Mutations in a minibinder against a NUDIX hydrolase

The target is a NUDIX hydrolase from Streptomyces clavuligerus.

Target sequence: MLRTAPSAAVHPAAGFTASHRSPGRVTAVITRPGRGEVLLVARRGPGGALRWQLPTSGIRSGETAAAAARRAALDDTGVRVDPDVRLEHTGARAECRQIHMVCTVTAGVAYVPPGRGIADVAWVSPTALTAYLPRLCASLHRLLNPRPVPGLTP

Starting binder sequence: MVEEKIKEFKKFLEKNKEGHSLAQQELIDIAENGTDEEKEKFFNNPKVMKKFMEKKKELASIKPGSDKHAELNKKYHKEFLETKKKLLS

Co-folded model of the target and the binder:
């Protein structure tokens, strides 16, 4: 299983030098217990069109990826979260190197925060995710749309 | 009795699982985490519930990436919060 929390999944043969010069970015994959929905924000792109994305933030000096994900969730959507799982993807493209923190909401109700360049916020079911995020990477898509487990009872 | 109304609301949510408006999320939060007063003031208030279910349906008919959707989602969320404040005052 190649998706268990490996930070060393960056592939040097893709022309990257592993870098620790600046803090990276974290993407918060915010889910809610029992519902499976994912929290997305819409930001205005260069041409004025709204584009849906996962909440994201730069990681501050001295800040862990989990702390940055918690802050991104709060700042972009107003919800408090527990970051659970750290995912790193080394896909074919270097730009896919963002840390993804799978998070569960613990408190708060999402809203559109003023002054942060966010125009819209929505909880999106896993079956609708492709319509909102057409370029979601395959491993993240599988995480958010797990296979049914026969016989599992709640 | 309020718990039966919440059960009906949850059945509605299962039938309408596409993206949830912010006002809809406030109702979900009340259903799951609300005080007894919050649950009573909303879920035993058919006029309020009808109003916000109709707004949810209107938003569902609008493209989620459009400016109209973003505008109405924010507007209806503000209206929800004002209604909540009035009902709980």
């Amino acid at each position: 299983m190649l998706r268990t929390a490996p930070s060393a999944a960056v592939h040097p043969a893709a022309g990257f030098t592993a870098s620790h010069r600046s803090p990276g970015r974290v993407t918060a994959v915010i889910t809610r217990p029992g519902r499976g929905e994912v929290l997305l924000v819409a930001r205005r792109g260069p041409g004025g069109a709204l584009r849906w994305q996962l909440p994201t933030s730069g990681i501050r000096s001295g800040e862990t990826a989990a702390a940055a994900a918690r802050r991104a969730a709060l700042d972009d959507t107003g919800v408090r979260v527990d970051p659970d799982v750290r995912l790193e993807h080394t896909g074919a493209r270097a730009e896919c190197r963002q840390i993804h923190m799978v998070c569960t909401v613990t408190a708060g109700v999402a809203y559109v925060p003023p002054g942060r360049g966010i125009a819209d916020v929505a909880w999106v079911s896993p079956t609708a995710l492709t319509a909102y995020l057409p370029r979601l990477c395959a491993s993240l898509h599988r995480l958010l749309n797990p296979r049914p487990v026969p016989g599992l009872t709640p | 009795m309020v718990e039966e109304k919440i059960k009906e609301f949850k059945k509605f949510l299962e039938k309408n699982k596409e993206g949830h408006s912010l006002a809809q999320q406030e109702l979900i939060d009340i259903a799951e985490n609300g005080t007894d007063e919050e649950k009573e003031k909303f879920f035993n208030n058919p006029k309020v519930m009808k109003k916000f279910m109709e707004k949810k349906k209107e938003l569902a008919s609008i493209k989620p990436g459009s400016d109209k959707h973003a505008e109405l989602n924010k507007k209806y969320h503000k209206e929800f919060l004002e209604t909540k404040k009035k009902l709980l005052s």

All structures and binding effects here come from computed models of the complex, not from measurements.

The starting binder is the first baseline. Its L22 rests against target A110, Y111 and V121, so what does L22F do? The mutation is expected to hurt badly. No reliable binding pose emerges, perhaps because a rigid ring cannot fit where leucine sits.

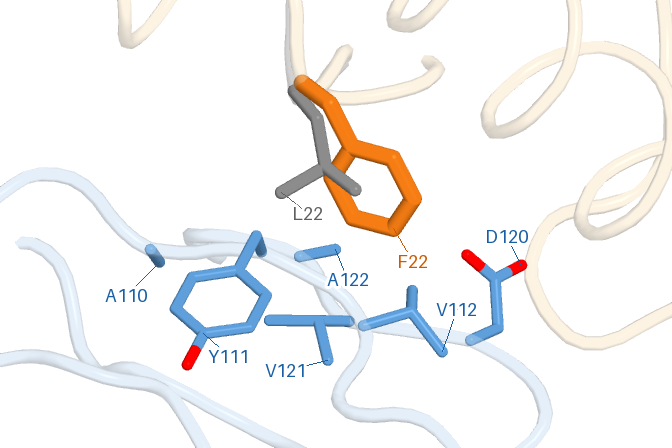
L22F is overlaid on the baseline pose near target A110, Y111 and V121, with the old side chain gray, the new one orange and target residues blue. In every panel, a dashed line is a polar contact in that particular model; the discussion ignores those that don't recur across predictions.

Binder E32 only grazes target R35. How does E32V fare? It is expected to hurt severely, and the binder's placement becomes uncertain. So slight a contact explains little, though the negative charge may attract the arginine from a distance.

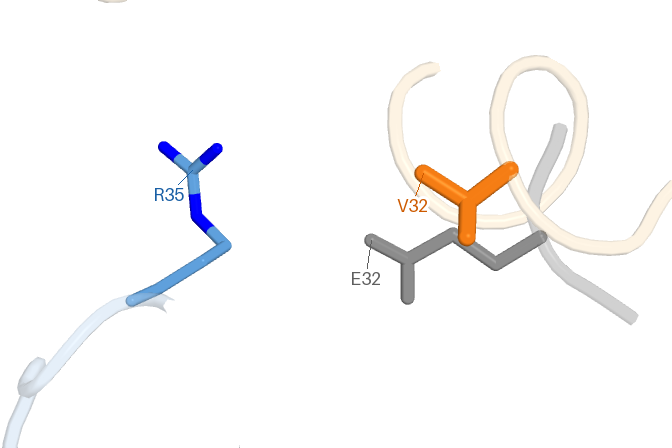
E32V is shown beside target R35.

Binder loop residue P64 lies against target W52 and Y132, with a backbone hydrogen bond to W52. What follows from P64W? This design is expected to hurt binding greatly and yields no dependable complex. Proline's compact ring may shape the loop in a way tryptophan cannot.

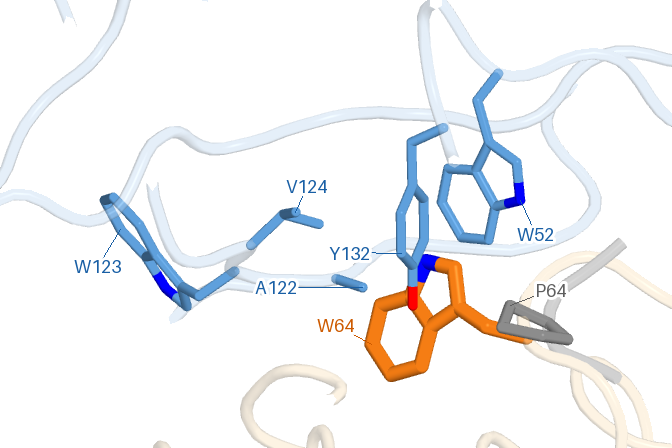
P64W is overlaid on the baseline pose near target W52 and Y132.

What about D67Y, where the binder's aspartate forms a salt bridge with target R44? It is expected to hurt a great deal. The model cannot place the binder reliably, plausibly because neutral tyrosine gives up the charge pairing.

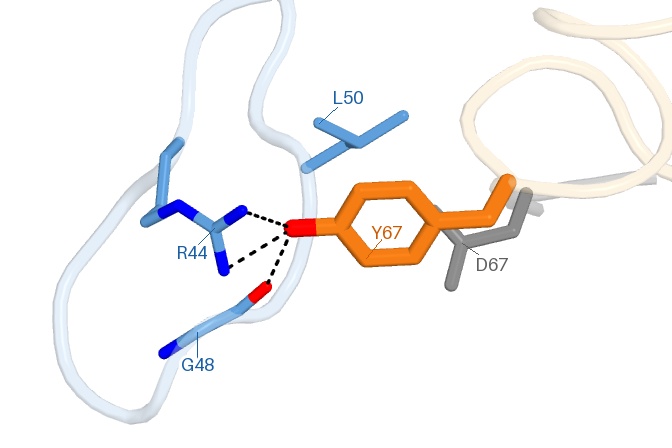
D67Y is shown with target R44, G48 and L50.

Binder L22 meets target A110, Y111 and V121, while binder H69 hydrogen-bonds to target D120. How does L22W/H69K compare? The pair is expected to hurt heavily, leaving the pose unresolved. Given L22F, crowding by tryptophan is a reasonable suspect, but the two effects cannot be separated.

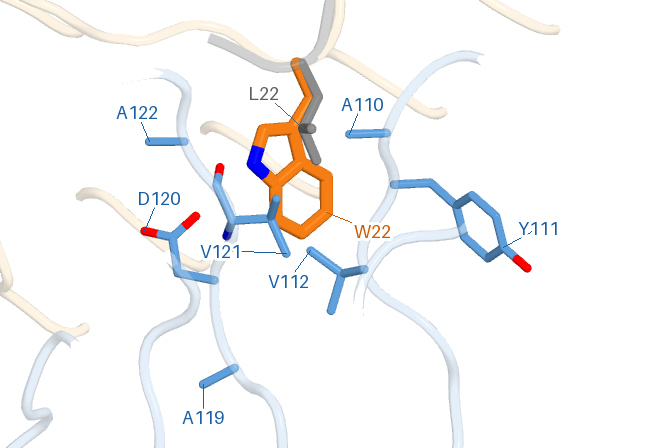
L22W is overlaid on the baseline pose near target A110, Y111 and V121.

Binder A70 sits on a helix, against target D120. What does A70F bring? It is expected to hurt sharply. No trustworthy pose results, suggesting that this helix lies too close to the target to admit a phenyl ring.

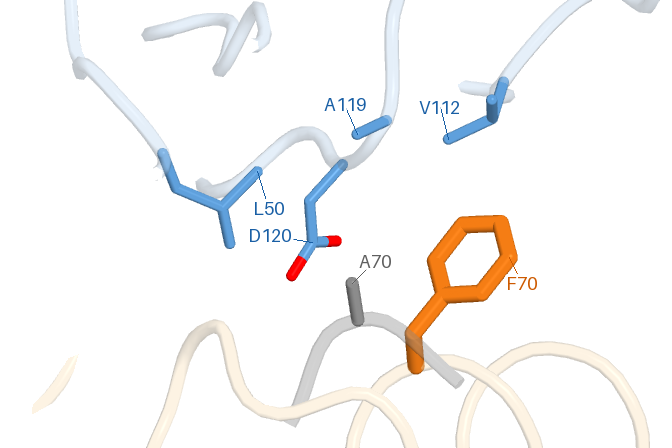
A70F is shown with target V112, A119 and D120.

Binder Q25 touches target V109 and W123 and hydrogen-bonds to the latter. What is the effect of Q25V? Valine is expected to hurt badly, and the complex is left uncertain. Its side chain cannot hydrogen-bond and its branched shape suits helices poorly, either of which could matter.

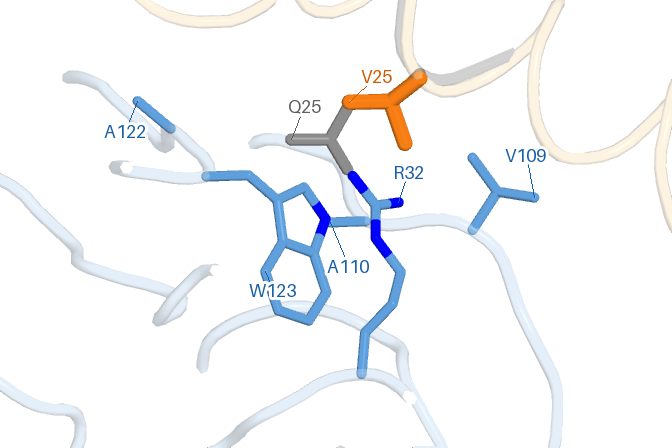
Q25V is overlaid on the baseline pose near target V109 and W123.

And Q25N, replacing that same glutamine beside target V109 and W123? This mutation is expected to help greatly, and it enters the baseline. Binder N25 only brushes target R32, V109 and W123. Binder H20 trades its hydrogen bonds with target E37 and W123 for one with D120, plus contact with W52 and A122, while binder L22 leaves target A110. The shorter amide may let the binder settle differently, though its own contacts do not explain the gain.

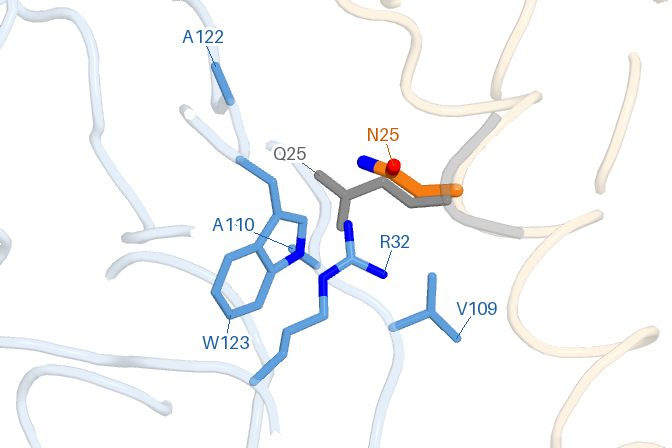
Q25N is shown with target R32, V109 and W123.

Binder G19 has no consistent partner, and binder S66 skims target L50. What comes of G19L/S66T? Together they are expected to help, and both are carried forward. T66 still skims L50, but L19 now nestles against target A122, V124 and Y132. Binder E18 gains a backbone hydrogen bond with target S125 and contact with A128 and Y132, while binder H20 loses its recently acquired contacts. Leucine covering a nonpolar patch is the likelier cause, although neither mutation is tested alone.

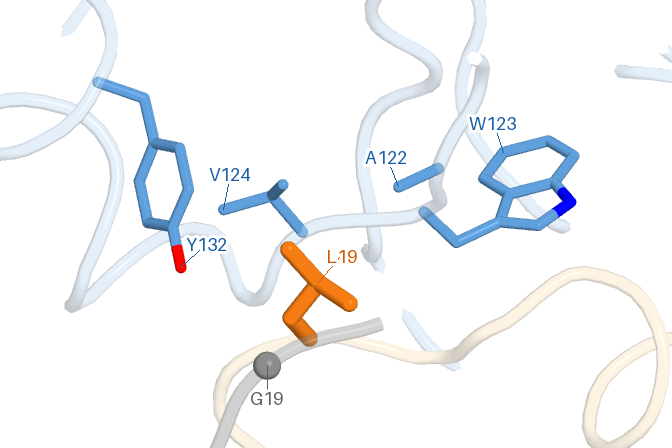
G19L is shown near target A122, V124 and Y132, with the old binder overlaid on the new pose.

In this baseline, binder L22 leans on target V121. How does L22R do? Arginine is expected to hurt severely, with no credible pose. A long, charged side chain probably suits this largely nonpolar spot as poorly as an aromatic ring does.

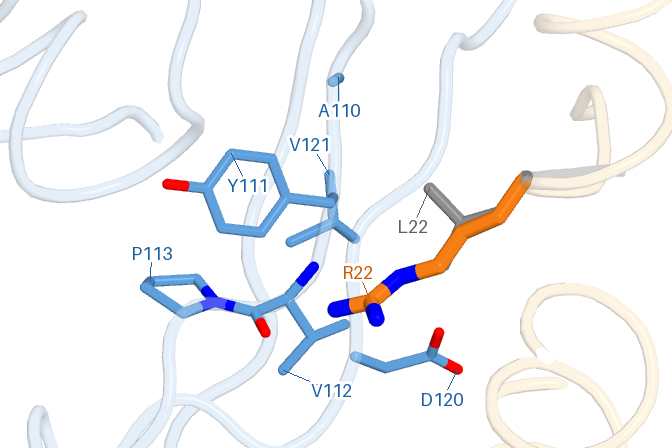
L22R is overlaid on the baseline pose near target Y111 and V121.

Binder I28 lies along target R32. What happens with I28Q? It is expected to hurt. Glutamine hydrogen-bonds to R32, but binder E18 loses target Y132, binder L22 loses target V121, and binder N25 loses its hydrogen bond to target W123. The new bond seems to come at the expense of the wider fit.

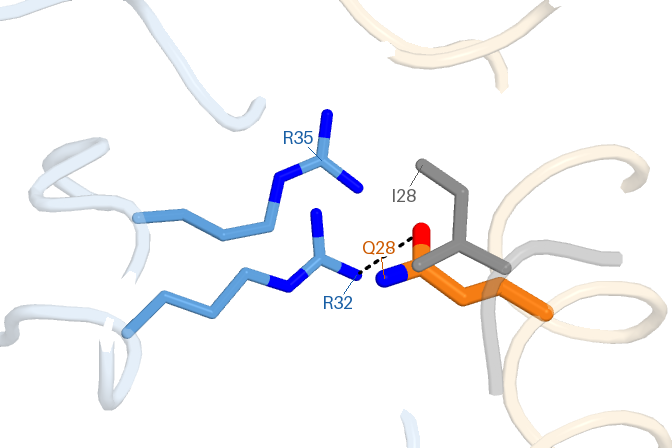
I28Q is shown with target R32 and R35.

Binder N25 in the baseline hydrogen-bonds to target R32 and W123 and rests on W123. What does the reversal N25Q do? It is expected to make little difference, so N25 stays. Glutamine lies against both residues. Binder L22 gains target Y111, binder D29 exchanges target V109 for a salt bridge with R32, and binder I28 and A70 lose target R32 and A119, respectively. These shifts may cancel, and asparagine's earlier advantage appears to depend on the surrounding sequence.

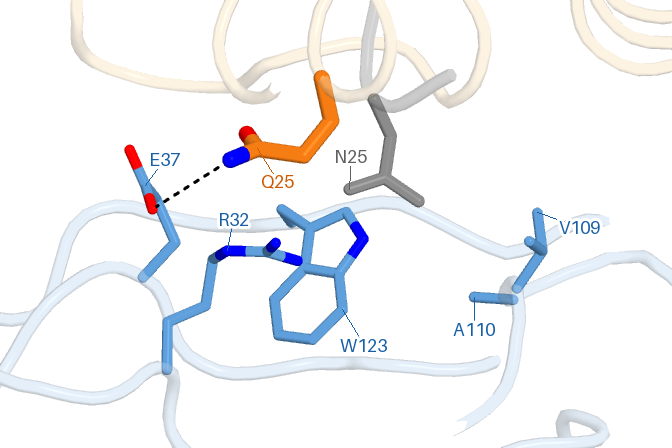
N25Q is shown with target R32, V109 and W123.

Binder E18 pairs its backbone with target S125 and reaches across A128 and Y132. Where does E18S lead? Serine is expected to hurt. It keeps no stable contact, binder H20 slips off target E37, and both H20 and N25 lose hydrogen bonds to target W123. The longer glutamate probably helps seat the whole loop.

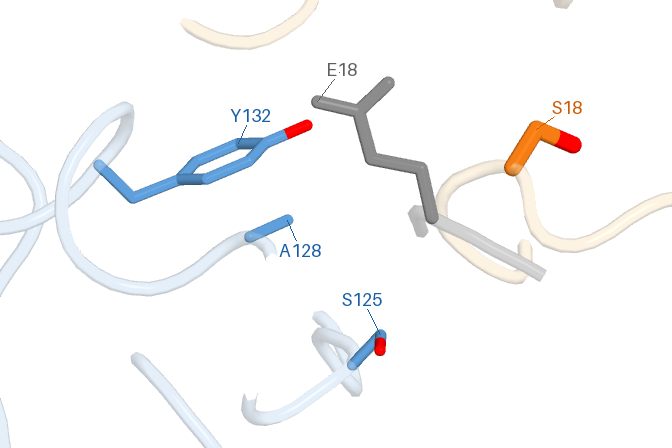
E18S is shown with target S125, A128 and Y132.

Binder G65 makes faint contact with target L50 and W52. What does G65L offer? It is expected to hurt greatly. Leucine presses on target L50, R51 and W52, but binder P64 comes away from W52, and both P64 and binder E18 lose target Y132. The added bulk seems to displace the neighboring proline.

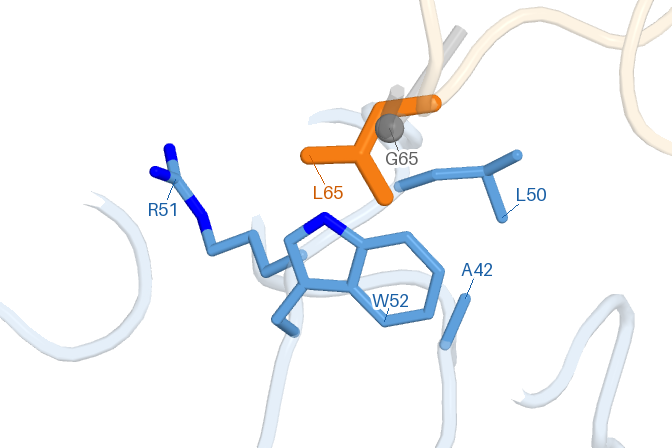
G65L is shown with target L50, R51 and W52.

Binder K17 just reaches target S125, and binder L81 has no lasting target contact. How does K17P/L81K turn out? The combination is expected to hurt heavily, giving no reliable complex. Proline might distort the loop or lysine might unsettle the binder's fold, but this design cannot tell them apart.

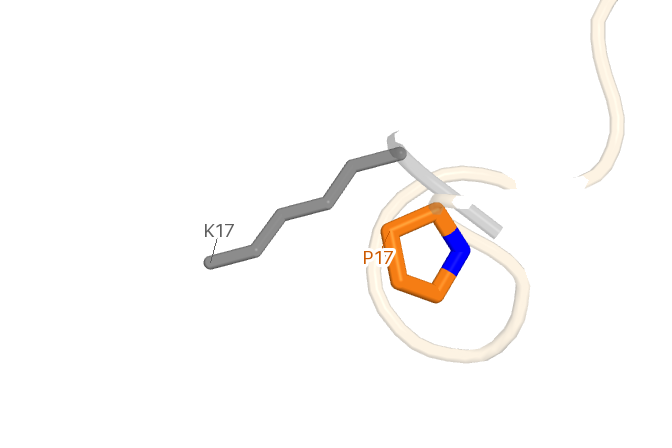
K17P is overlaid on the baseline pose, with no target residue close enough to draw.

What if that lysine at the edge of target S125 changes alone, as K17H? This too is expected to hurt badly. Histidine instead grazes target R44 and L50, while binder E18 and L22 lose target Y132 and V121, respectively, and binder N25 loses its hydrogen bond to target W123. Lysine may support the loop's arrangement, since its faint contact hardly accounts for the effect.

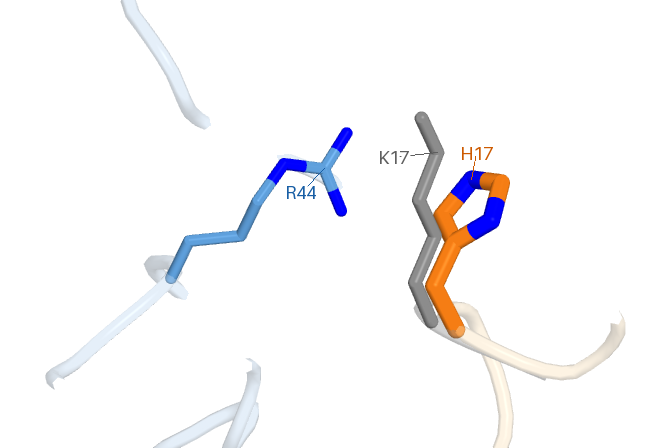
K17H is shown near target R44, with the old binder overlaid on the new pose.

Binder N16 sits in a loop without a regular target partner. What does N16F change? It is expected to help, and it joins the baseline. Phenylalanine has no regular partner either, and binder I28 loses target R32. The contacts do not explain the gain, which might arise within the binder itself.

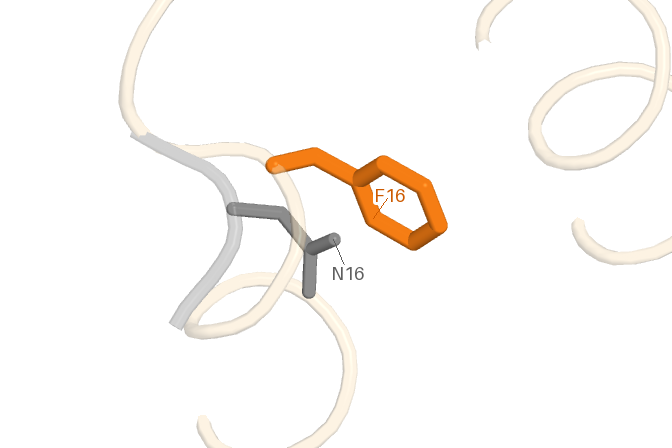
N16F is shown with no target residue close enough to draw.

Binder L19 covers target A122, V124 and Y132, while binder G65 brushes target L50 and W52. What results from L19W/G65I? The pair is expected to hurt severely. The binder adopts a different pose, with W19 on target V85 and I65 on target R35, V85, V102 and L143. Either larger side chain could disrupt the original fit, and G65L suggests that bulk at position 65 may be enough.

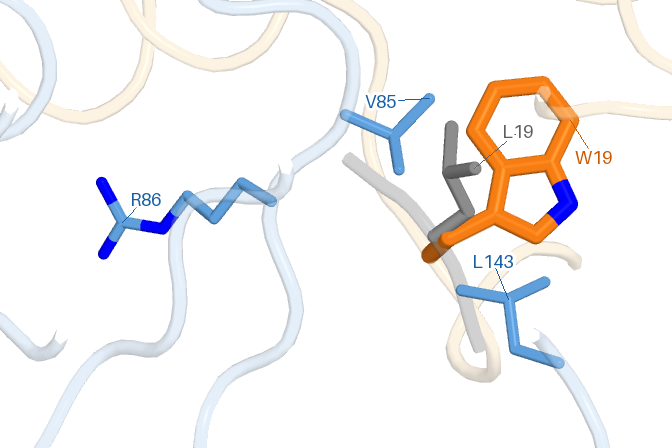
L19W is shown near target V85, R86 and L143, with the old binder overlaid on the new pose.

The best design overall carries N16F/G19L/Q25N/S66T, which together are expected to help greatly relative to the start, and its interface is predicted with confidence. Its sequence is: MVEEKIKEFKKFLEKFKELHSLAQNELIDIAENGTDEEKEKFFNNPKVMKKFMEKKKELASIKPGTDKHAELNKKYHKEFLETKKKLLS

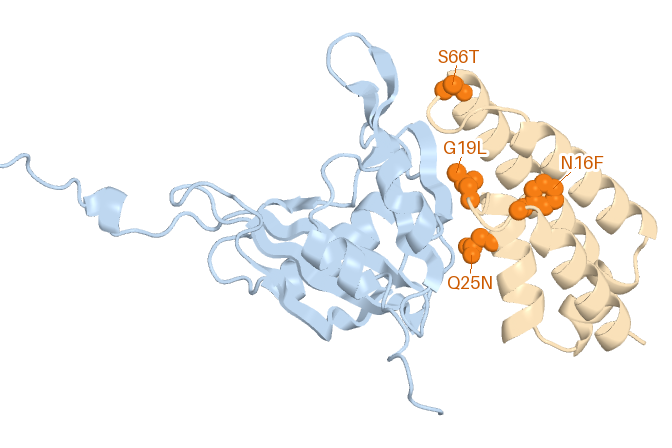
The final complex is shown with the target pale blue, the binder pale orange and the side chains that differ from the start as orange spheres.

For this target, the predictions favor a binder loop with a long glutamate at 18 reaching target A128 and Y132, leucine at 19 over target A122, V124 and Y132, and backbone hydrogen bonds from binder E18 and H20 to target S125 and W123. Just before these, they prefer phenylalanine at 16 and lysine at 17, for unclear reasons. The following helix does best with leucine at 22 against target A110, Y111 and V121, an amide at 25 beside target R32 and W123, isoleucine at 28 and glutamate at 32.

Further along the binder, the models favor compact P64 against target W52 and Y132, glycine at 65, an acid at 67 for target R44, and small A70 amid the hydrogen bonds from binder H69 and N73 to target D120. They disfavor extra bulk at binder positions 22, 64, 65 and 70, arginine at 22, valine at 25, and replacing the acids at 18, 32 and 67 with the neutral residues tried.